The target is ribonuclease H from Planctomycetes bacterium MalM25.

Target sequence: MPRYHAYAHGLSAHPDGLGSYAAIAVTPTSRRVIQHAYRHTTADRMAIRAATSALRSCPAGSSVRLYLDRRRVYDAIASGNLERWRLDSWKARVGGKPIKHADLWRDLDNAAADRDVVVALANRDDDNFSECVRLARGAAQSPLKLTDRGYRPTPTRSSRPSQRPTNRPTSRPLQAGDPCPKCQVSVTRREVTGQTRKPGQRYCWAWLLRCPNCGARYQTKQGRRRIESNPPSPASA

Starting nanobody, numbered sequentially along the chain: QVQLQESGGGLVQPGGSLRLSCAASGTLSRLGYMGWYRQAPGKERELVASIFDDGSSEYAESVEGRFTISRDNVKNTLYLQMNSLKPEDTAMYYCRDLFTNSWGQGTQVTVSS

Co-folded model of the target and the binder:
Amino acid sequence: MPRYHAYAHGLSAHPDGLGSYAAIAVTPTSRRVIQHAYRHTTADRMAIRAATSALRSCPAGSSVRLYLDRRRVYDAIASGNLERWRLDSWKARVGGKPIKHADLWRDLDNAAADRDVVVALANRDDDNFSECVRLARGAAQSPLKLTDRGYRPTPTRSSRPSQRPTNRPTSRPLQAGDPCPKCQVSVTRREVTGQTRKPGQRYCWAWLLRCPNCGARYQTKQGRRRIESNPPSPASA
Amino acid sequence: QVQLQESGGGLVQPGGSLRLSCAASGTLSRLGYMGWYRQAPGKERELVASIFDDGSSEYAESVEGRFTISRDNVKNTLYLQMNSLKPEDTAMYYCRDLFTNSWGQGTQVTVSS
Repeated sequence: MPRYHAYAHGLSAHPDGLGSYAAIAVTPTSRRVIQHAYRHTTADRMAIRAATSALRSCPAGSSVRLYLDRRRVYDAIASGNLERWRLDSWKARVGGKPIKHADLWRDLDNAAADRDVVVALANRDDDNFSECVRLARGAAQSPLKLTDRGYRPTPTRSSRPSQRPTNRPTSRPLQAGDPCPKCQVSVTRREVTGQTRKPGQRYCWAWLLRCPNCGARYQTKQGRRRIESNPPSPASA
Repeated sequence: QVQLQESGGGLVQPGGSLRLSCAASGTLSRLGYMGWYRQAPGKERELVASIFDDGSSEYAESVEGRFTISRDNVKNTLYLQMNSLKPEDTAMYYCRDLFTNSWGQGTQVTVSS
């Protein structure tokens, strides 16, 4: 029963939105390669598509070690985010809108469900991963571009912040469980550790809110803590 | 071993439609990554559309919105519905099993006013 080793890499060139991906699936006796380029897309979408294609290059029911370098895709598999989003029907917990990239997350979840997948962060020195990166870059140079169905242009921050008033419909600060303003996935509390304190600093961040889908981080007053007024370190006096 | 045979090509006027079929003798790959390619005279063969066994499909930009790839896994048949045909769609069309690198012999599509 051979284990498949699968490799996935996606990229997008800004500002024109051109993107591409590659996937490689190998056993000791076989090698399968997929590469494609897309006219308008994002690096996140290319990374998700790459992972899905990598899995689909392995037979259903197979054992697959999936190597990739996009943290959001790694976390989707390794941290149970796909299962959580599936249980929420790929919609925001509040308001019922589809989560960002719901189309592609659903496809990835379907491909993973039929296989025994262990995901790993890729080593840049791995020959197969390095080749996957080269293939993805080479696909971007192809004159043939596919259409990324489901891609919706994301307005730049400067060009179109919102058609709605500049604040959210509610007057309250963002809280854990609220939809991410960028992608609608519920934000989660993330503890902040190891932060360097400056002399005289009165507050630090104990935690912040983070979107597990897009990685956006939000600082709120509720996550601030006043630094205890301890005497200065004796060595510093 | 998989043997692939295309059919449904022909001569058609601009704006017309054709439906290509690709019949497989033997067993299609269970990984099920199939595609349609085309080759115009003097040009390199190019991917037109591809489809996985679960129906997930992708298209070349030049045919998006006009062509539809589909498959019938019970009949082991791959289809390409081609609408709004243009003279630049004139080519020999081939089906391919992308995992086994098996090719059909091709069927000619000619779009001529």

Every structure and outcome here is a computational prediction, judged at the binding interface, rather than a measurement.

## Candidate 1: S57Y

S57Y, applied to the starting nanobody, is predicted to yield a looser binder. It replaces a small serine in the binder's CDR2 loop with a bulky tyrosine. Neither version settles into a reliable position on the target, so there are no contacts to explain the difference. The starting design remains the incumbent, the best design so far.

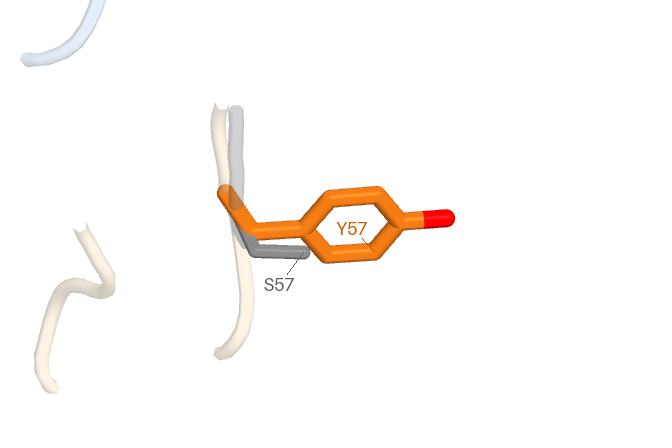
S57Y, with the old side chain in gray and the new in orange; target residues are blue in these close-ups, but none is near enough to appear here. Here and below, any dashes link polar atoms that lie close in one sampled model; the text goes by what most predictions agree on, which may be fewer bonds.

## Candidate 2: F52H

What F52H produces is weaker predicted binding. The CDR2 phenylalanine becomes a smaller, more polar histidine. The binder's placement is uncertain both before and after, so the cause is unclear, and the mutation is dropped.

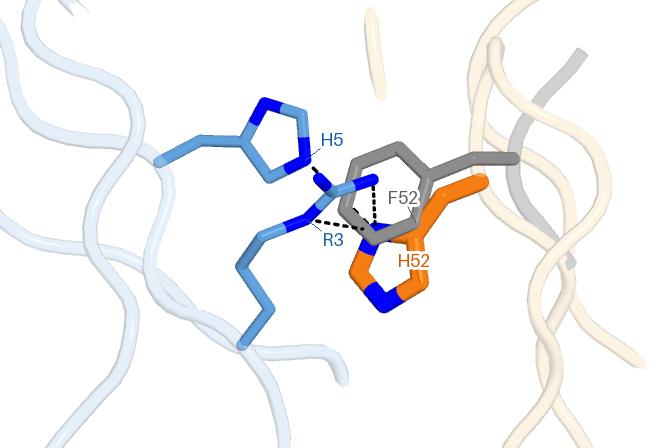
F52H, with the old binder laid onto the new pose beside target residues R3 and H5.

## Candidate 3: Y59W

With Y59W, the predicted interface is better than the incumbent's. The nanobody now takes up a well-defined position, with the new CDR2 tryptophan lying against the target's R149.

A broad aromatic ring is a natural partner for arginine's flat, positively charged tip. But with no reliable picture of the tyrosine version, we can't say that this contact causes the gain. Y59W is carried forward in the new incumbent.

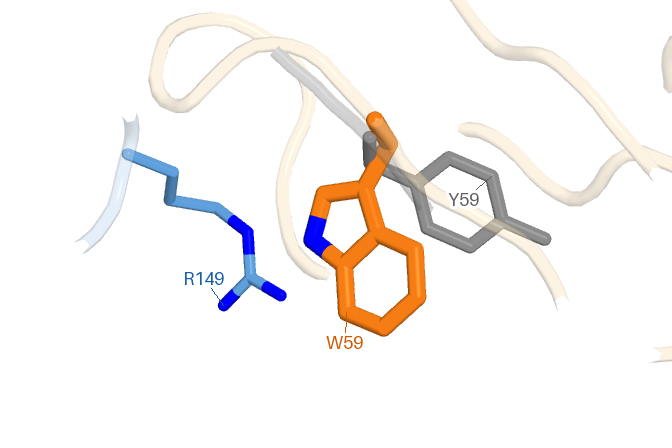
Y59W and target residue R149, with the old binder laid onto the new pose.

## Candidate 4: Y33D

If Y33D is engineered into this binder, the target is expected to find it a far looser partner. In the incumbent, Y33 of CDR1 rests against the target's I34 and hydrogen bonds to its H36. With aspartate there, the complex no longer has a dependable arrangement. A short, charged side chain probably can't cover the greasy isoleucine or reach as far as the tyrosine hydroxyl.

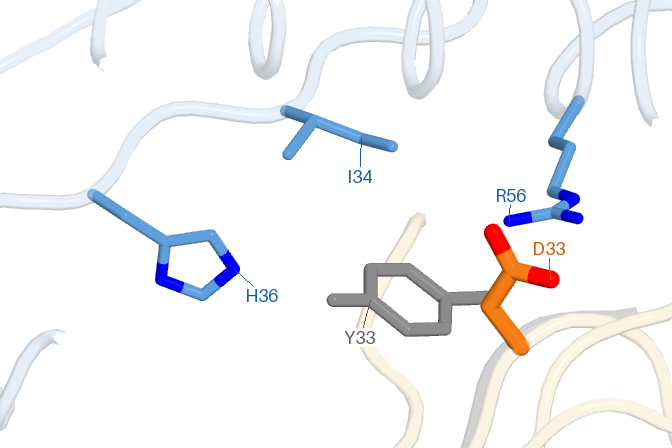
Y33D laid onto the incumbent's pose, with target residues I34, H36 and R56.

## Candidate 5: Y33R

Y33R yields a much looser binder in the prediction. Arginine has length and can donate hydrogen bonds, yet the binder can't be placed with any confidence. A flexible, charged chain seems a poor substitute for the rigid ring that meets the target's I34 while bonding to H36.

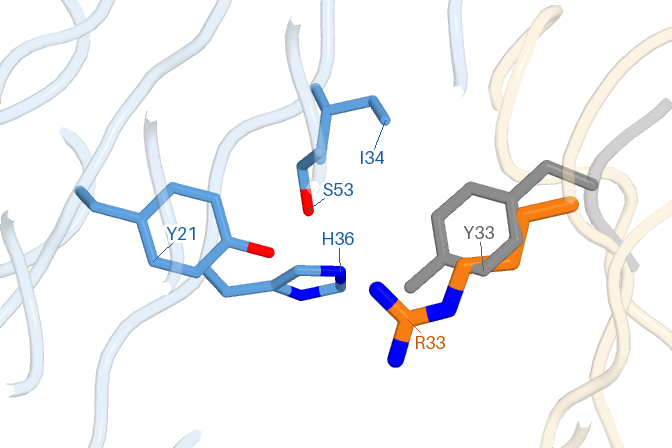
Y33R laid onto the incumbent's pose, among target residues Y21, I34, H36 and S53.

## Candidate 6: D54N

D54N produces far weaker computed binding. The binder's D54, in CDR2, forms a salt bridge with the target's R56, and the asparagine version has no clear docking position. Asparagine is almost the same size and shape as aspartate but neutral, which suggests that the negative charge is what matters here.

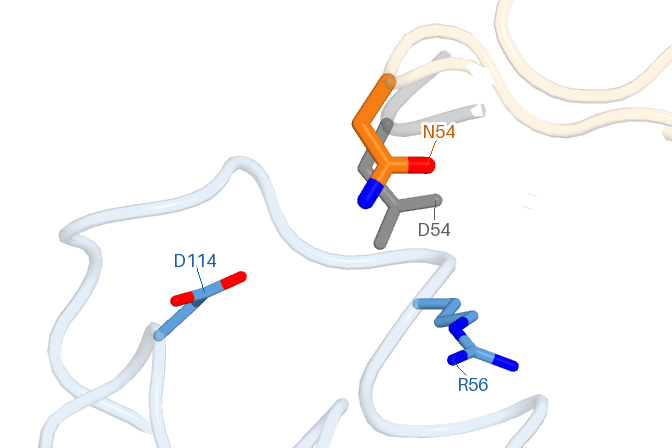
D54N on the incumbent's pose, with target residues R56 and D114.

## Candidate 7: F52N

The modelled interface for F52N is far worse than the incumbent's. Now that the incumbent has a defined pose, we can see its F52 pressing against the target's I34 and R56. With asparagine, that pose is no longer supported. Together with the earlier histidine result, this points to a need for a large nonpolar surface at position 52.

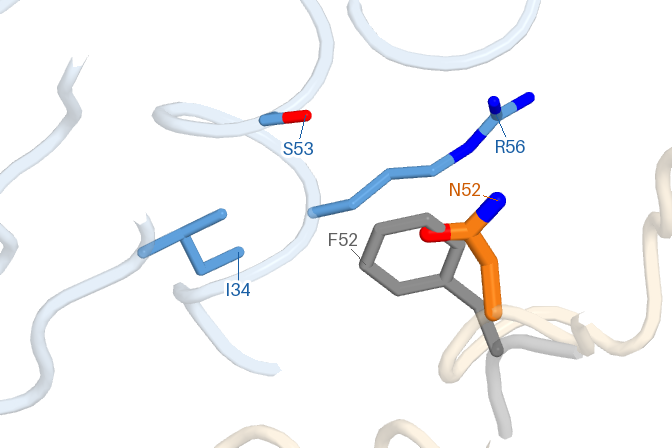
F52N on the incumbent's pose, with target residues I34, S53 and R56.

## Candidate 8: Y33H

Put Y33H into the binder, and the target is predicted to find it a much looser partner. Histidine offers both an aromatic ring and hydrogen bonding, but the docking becomes uncertain again. Its smaller ring may be unable to serve the target's I34 and H36 at once. Tyrosine stays, having outperformed an acid, a base and another aromatic.

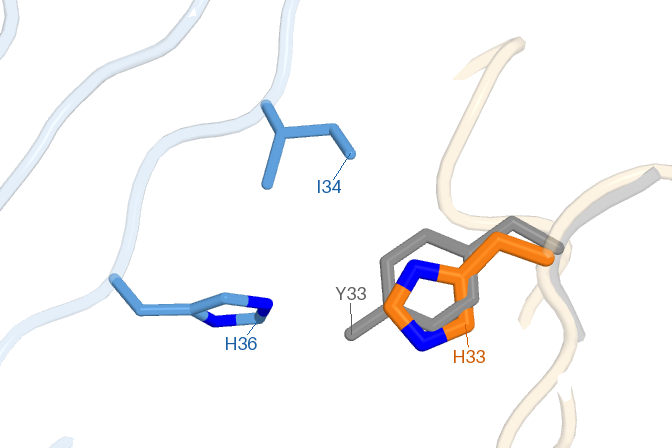
Y33H on the incumbent's pose, next to target residues I34 and H36.

## Candidate 9: F99L

F99L, applied to the incumbent, is expected to yield a far looser binder. F99 sits in CDR3 and nestles against the target's R32, I34 and S57. Leucine keeps the position hydrophobic, but leaves the binder without a convincing placement. Greasiness alone is apparently not enough, and the size or flatness of the ring may matter too.

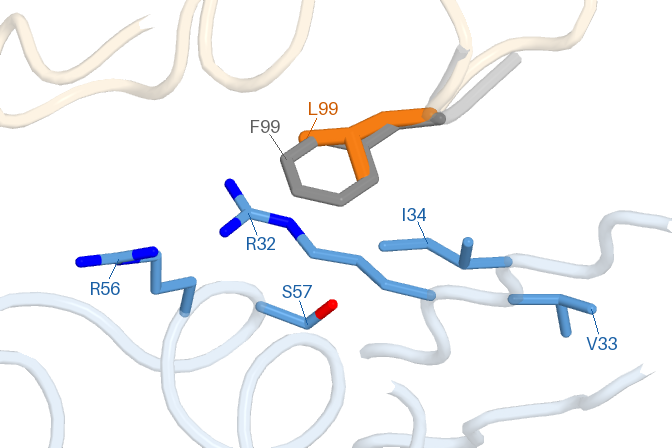
F99L on the incumbent's pose, with target residues R32, V33, I34, R56 and S57.

## Candidate 10: E58D

What E58D produces is weaker modelled binding. In the incumbent, E58 of CDR2 makes a salt bridge with the target's R49. The shorter aspartate keeps that bridge and adds one to the target's R149, which also gains a backbone hydrogen bond involving the binder's W59.

On paper this looks like an improvement, so the contacts don't explain the result. Extra interactions need not add up to a better interface, and glutamate stays.

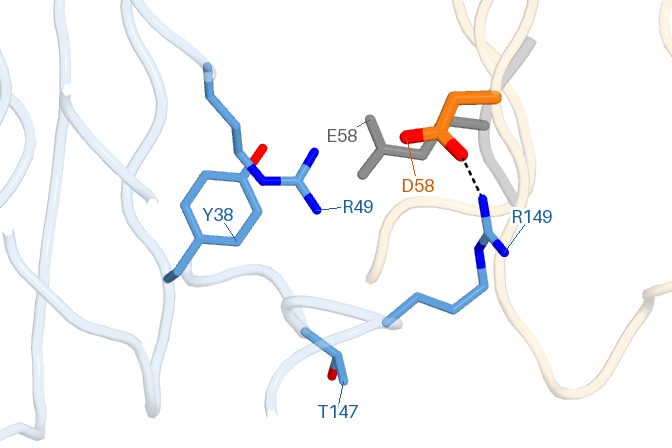
E58D with target residues Y38, R49, T147 and R149.

## Candidate 11: W59H

For W59H, the computed interface is worse than the incumbent's. Where tryptophan lies against the target's R149, histidine only grazes it. Elsewhere, the binder's Y37 loses its contact with the target's L144. The setback may therefore involve changes beyond position 59, and can't be pinned on R149 alone.

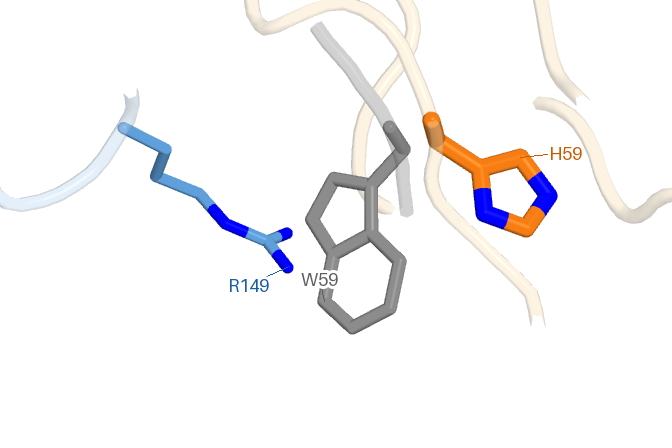
W59H beside target residue R149.

## Candidate 12: F99S

With F99S built in, the nanobody is predicted to be a far looser partner for the target. Serine removes the ring that contacts the target's R32, I34 and S57, and no trustworthy pose remains. A tiny polar side chain presumably leaves most of that patch uncovered.

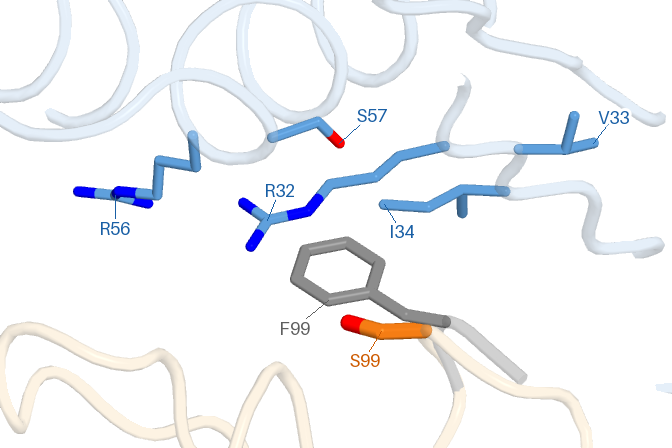
F99S laid onto the incumbent's pose, with target residues R32, V33, I34, R56 and S57.

## Candidate 13: F99H

F99H yields a much looser predicted binder. Histidine keeps a flat ring at the position facing the target's R32, I34 and S57, but the binder again fails to dock convincingly. Leucine is hydrophobic without being aromatic, histidine is aromatic but smaller and polar, and serine is neither hydrophobic nor aromatic. The simplest reading is that this patch favors a large, nonpolar ring.

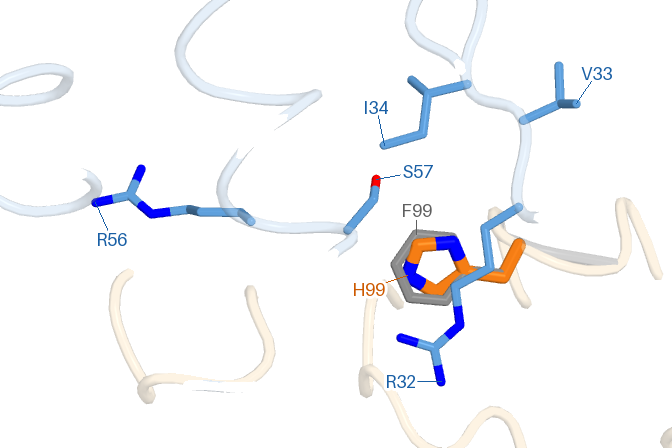
F99H on the incumbent's pose, near target residues R32, V33, I34, R56 and S57.

## Candidate 14: W59Q

W59Q leaves predicted binding about the same. Glutamine, like histidine, makes only glancing contact with the target's R149, yet it roughly matches tryptophan. Close packing on that arginine therefore seems dispensable, and the contacts don't fully explain this position's preferences. With nothing gained, the incumbent keeps W59.

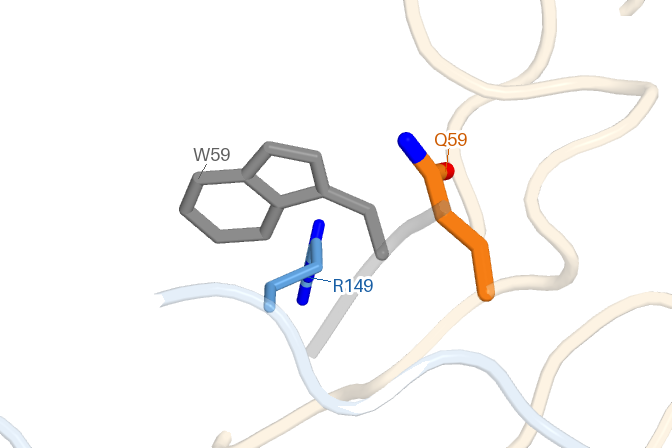
W59Q beside target residue R149.

## Candidate 15: G32L

The predicted interface for G32L is far better than the incumbent's. The glycine in CDR1 has no side chain and no consistent contact with the target. Leucine reaches the target's R32 and P59, and the whole binder shifts.

The effects spread to CDR2. The binder's D54 now packs against the target's R56, its E58 meets the target's L146, and its W59 forms a backbone-to-backbone hydrogen bond with the target's T147. In exchange, binder residues Y37 and L47 lose contact with target residues L144 and L146, respectively.

The gain plausibly comes from both the added nonpolar contact and the reseating of the binder. G32L joins Y59W in the new incumbent.

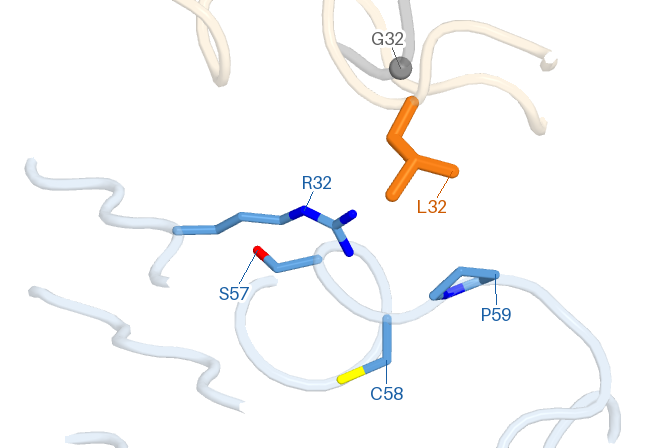
G32L with target residues R32, S57, C58 and P59.

## Candidate 16: R30D

If R30D is added, the target is expected to find the nanobody a tighter partner. The binder's R30, in CDR1, has no lasting contact with the target, whereas aspartate forms a salt bridge with the target's R32. Nearby, the binder's L32 trades its contact with that arginine for one with the target's C58.

Reversing the charge probably helps by putting an acid, instead of another positive group, beside a basic patch. R30D is kept.

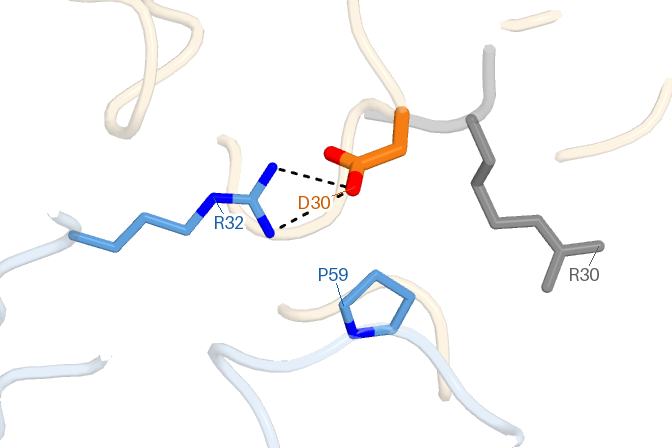
R30D with target residues R32 and P59.

## The resulting design

The best design overall is R30D+G32L+Y59W. It has a confidently modelled interface and is predicted to bind far better than the starting nanobody.

Final sequence: QVQLQESGGGLVQPGGSLRLSCAASGTLSDLLYMGWYRQAPGKERELVASIFDDGSSEWAESVEGRFTISRDNVKNTLYLQMNSLKPEDTAMYYCRDLFTNSWGQGTQVTVSS

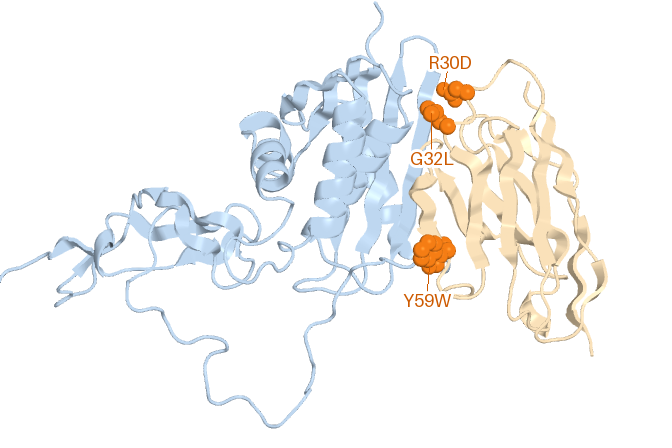
The final complex, with the target in pale blue, the binder in pale orange and the side chains that differ from the start as orange spheres.

## What this target wants

The predictions favor an aromatic core around the target's I34, supplied by all three binder loops: Y33, F52 and F99. Position 33 does best with tyrosine, which also hydrogen bonds to the target's H36, while 52 and 99 do best with phenylalanine. Beside this core, leucine at binder position 32 is much preferred to glycine, and in the final design it covers the target's S57, C58 and P59.

They also favor acids facing the target's arginines. Binder residues D30, D54 and E58 pair with target residues R32, R56 and R49, respectively. Charge appears decisive at 54, and length matters at 58, where glutamate beats aspartate.

Binder position 59 is harder to reduce to a rule. Tryptophan and glutamine do about equally well, and tyrosine and histidine less well. The framework also meets the target, with binder L47 against L144 and L146, binder E61 against R39 and K145, and binder E64 against T147, although no mutation tests their importance.

The changes to avoid, according to these predictions, are shrinking the core aromatics or making them more polar, neutralizing D54 and shortening E58. Even swaps that look mild, such as F99L, Y33H and D54N, carry a large cost in predicted binding.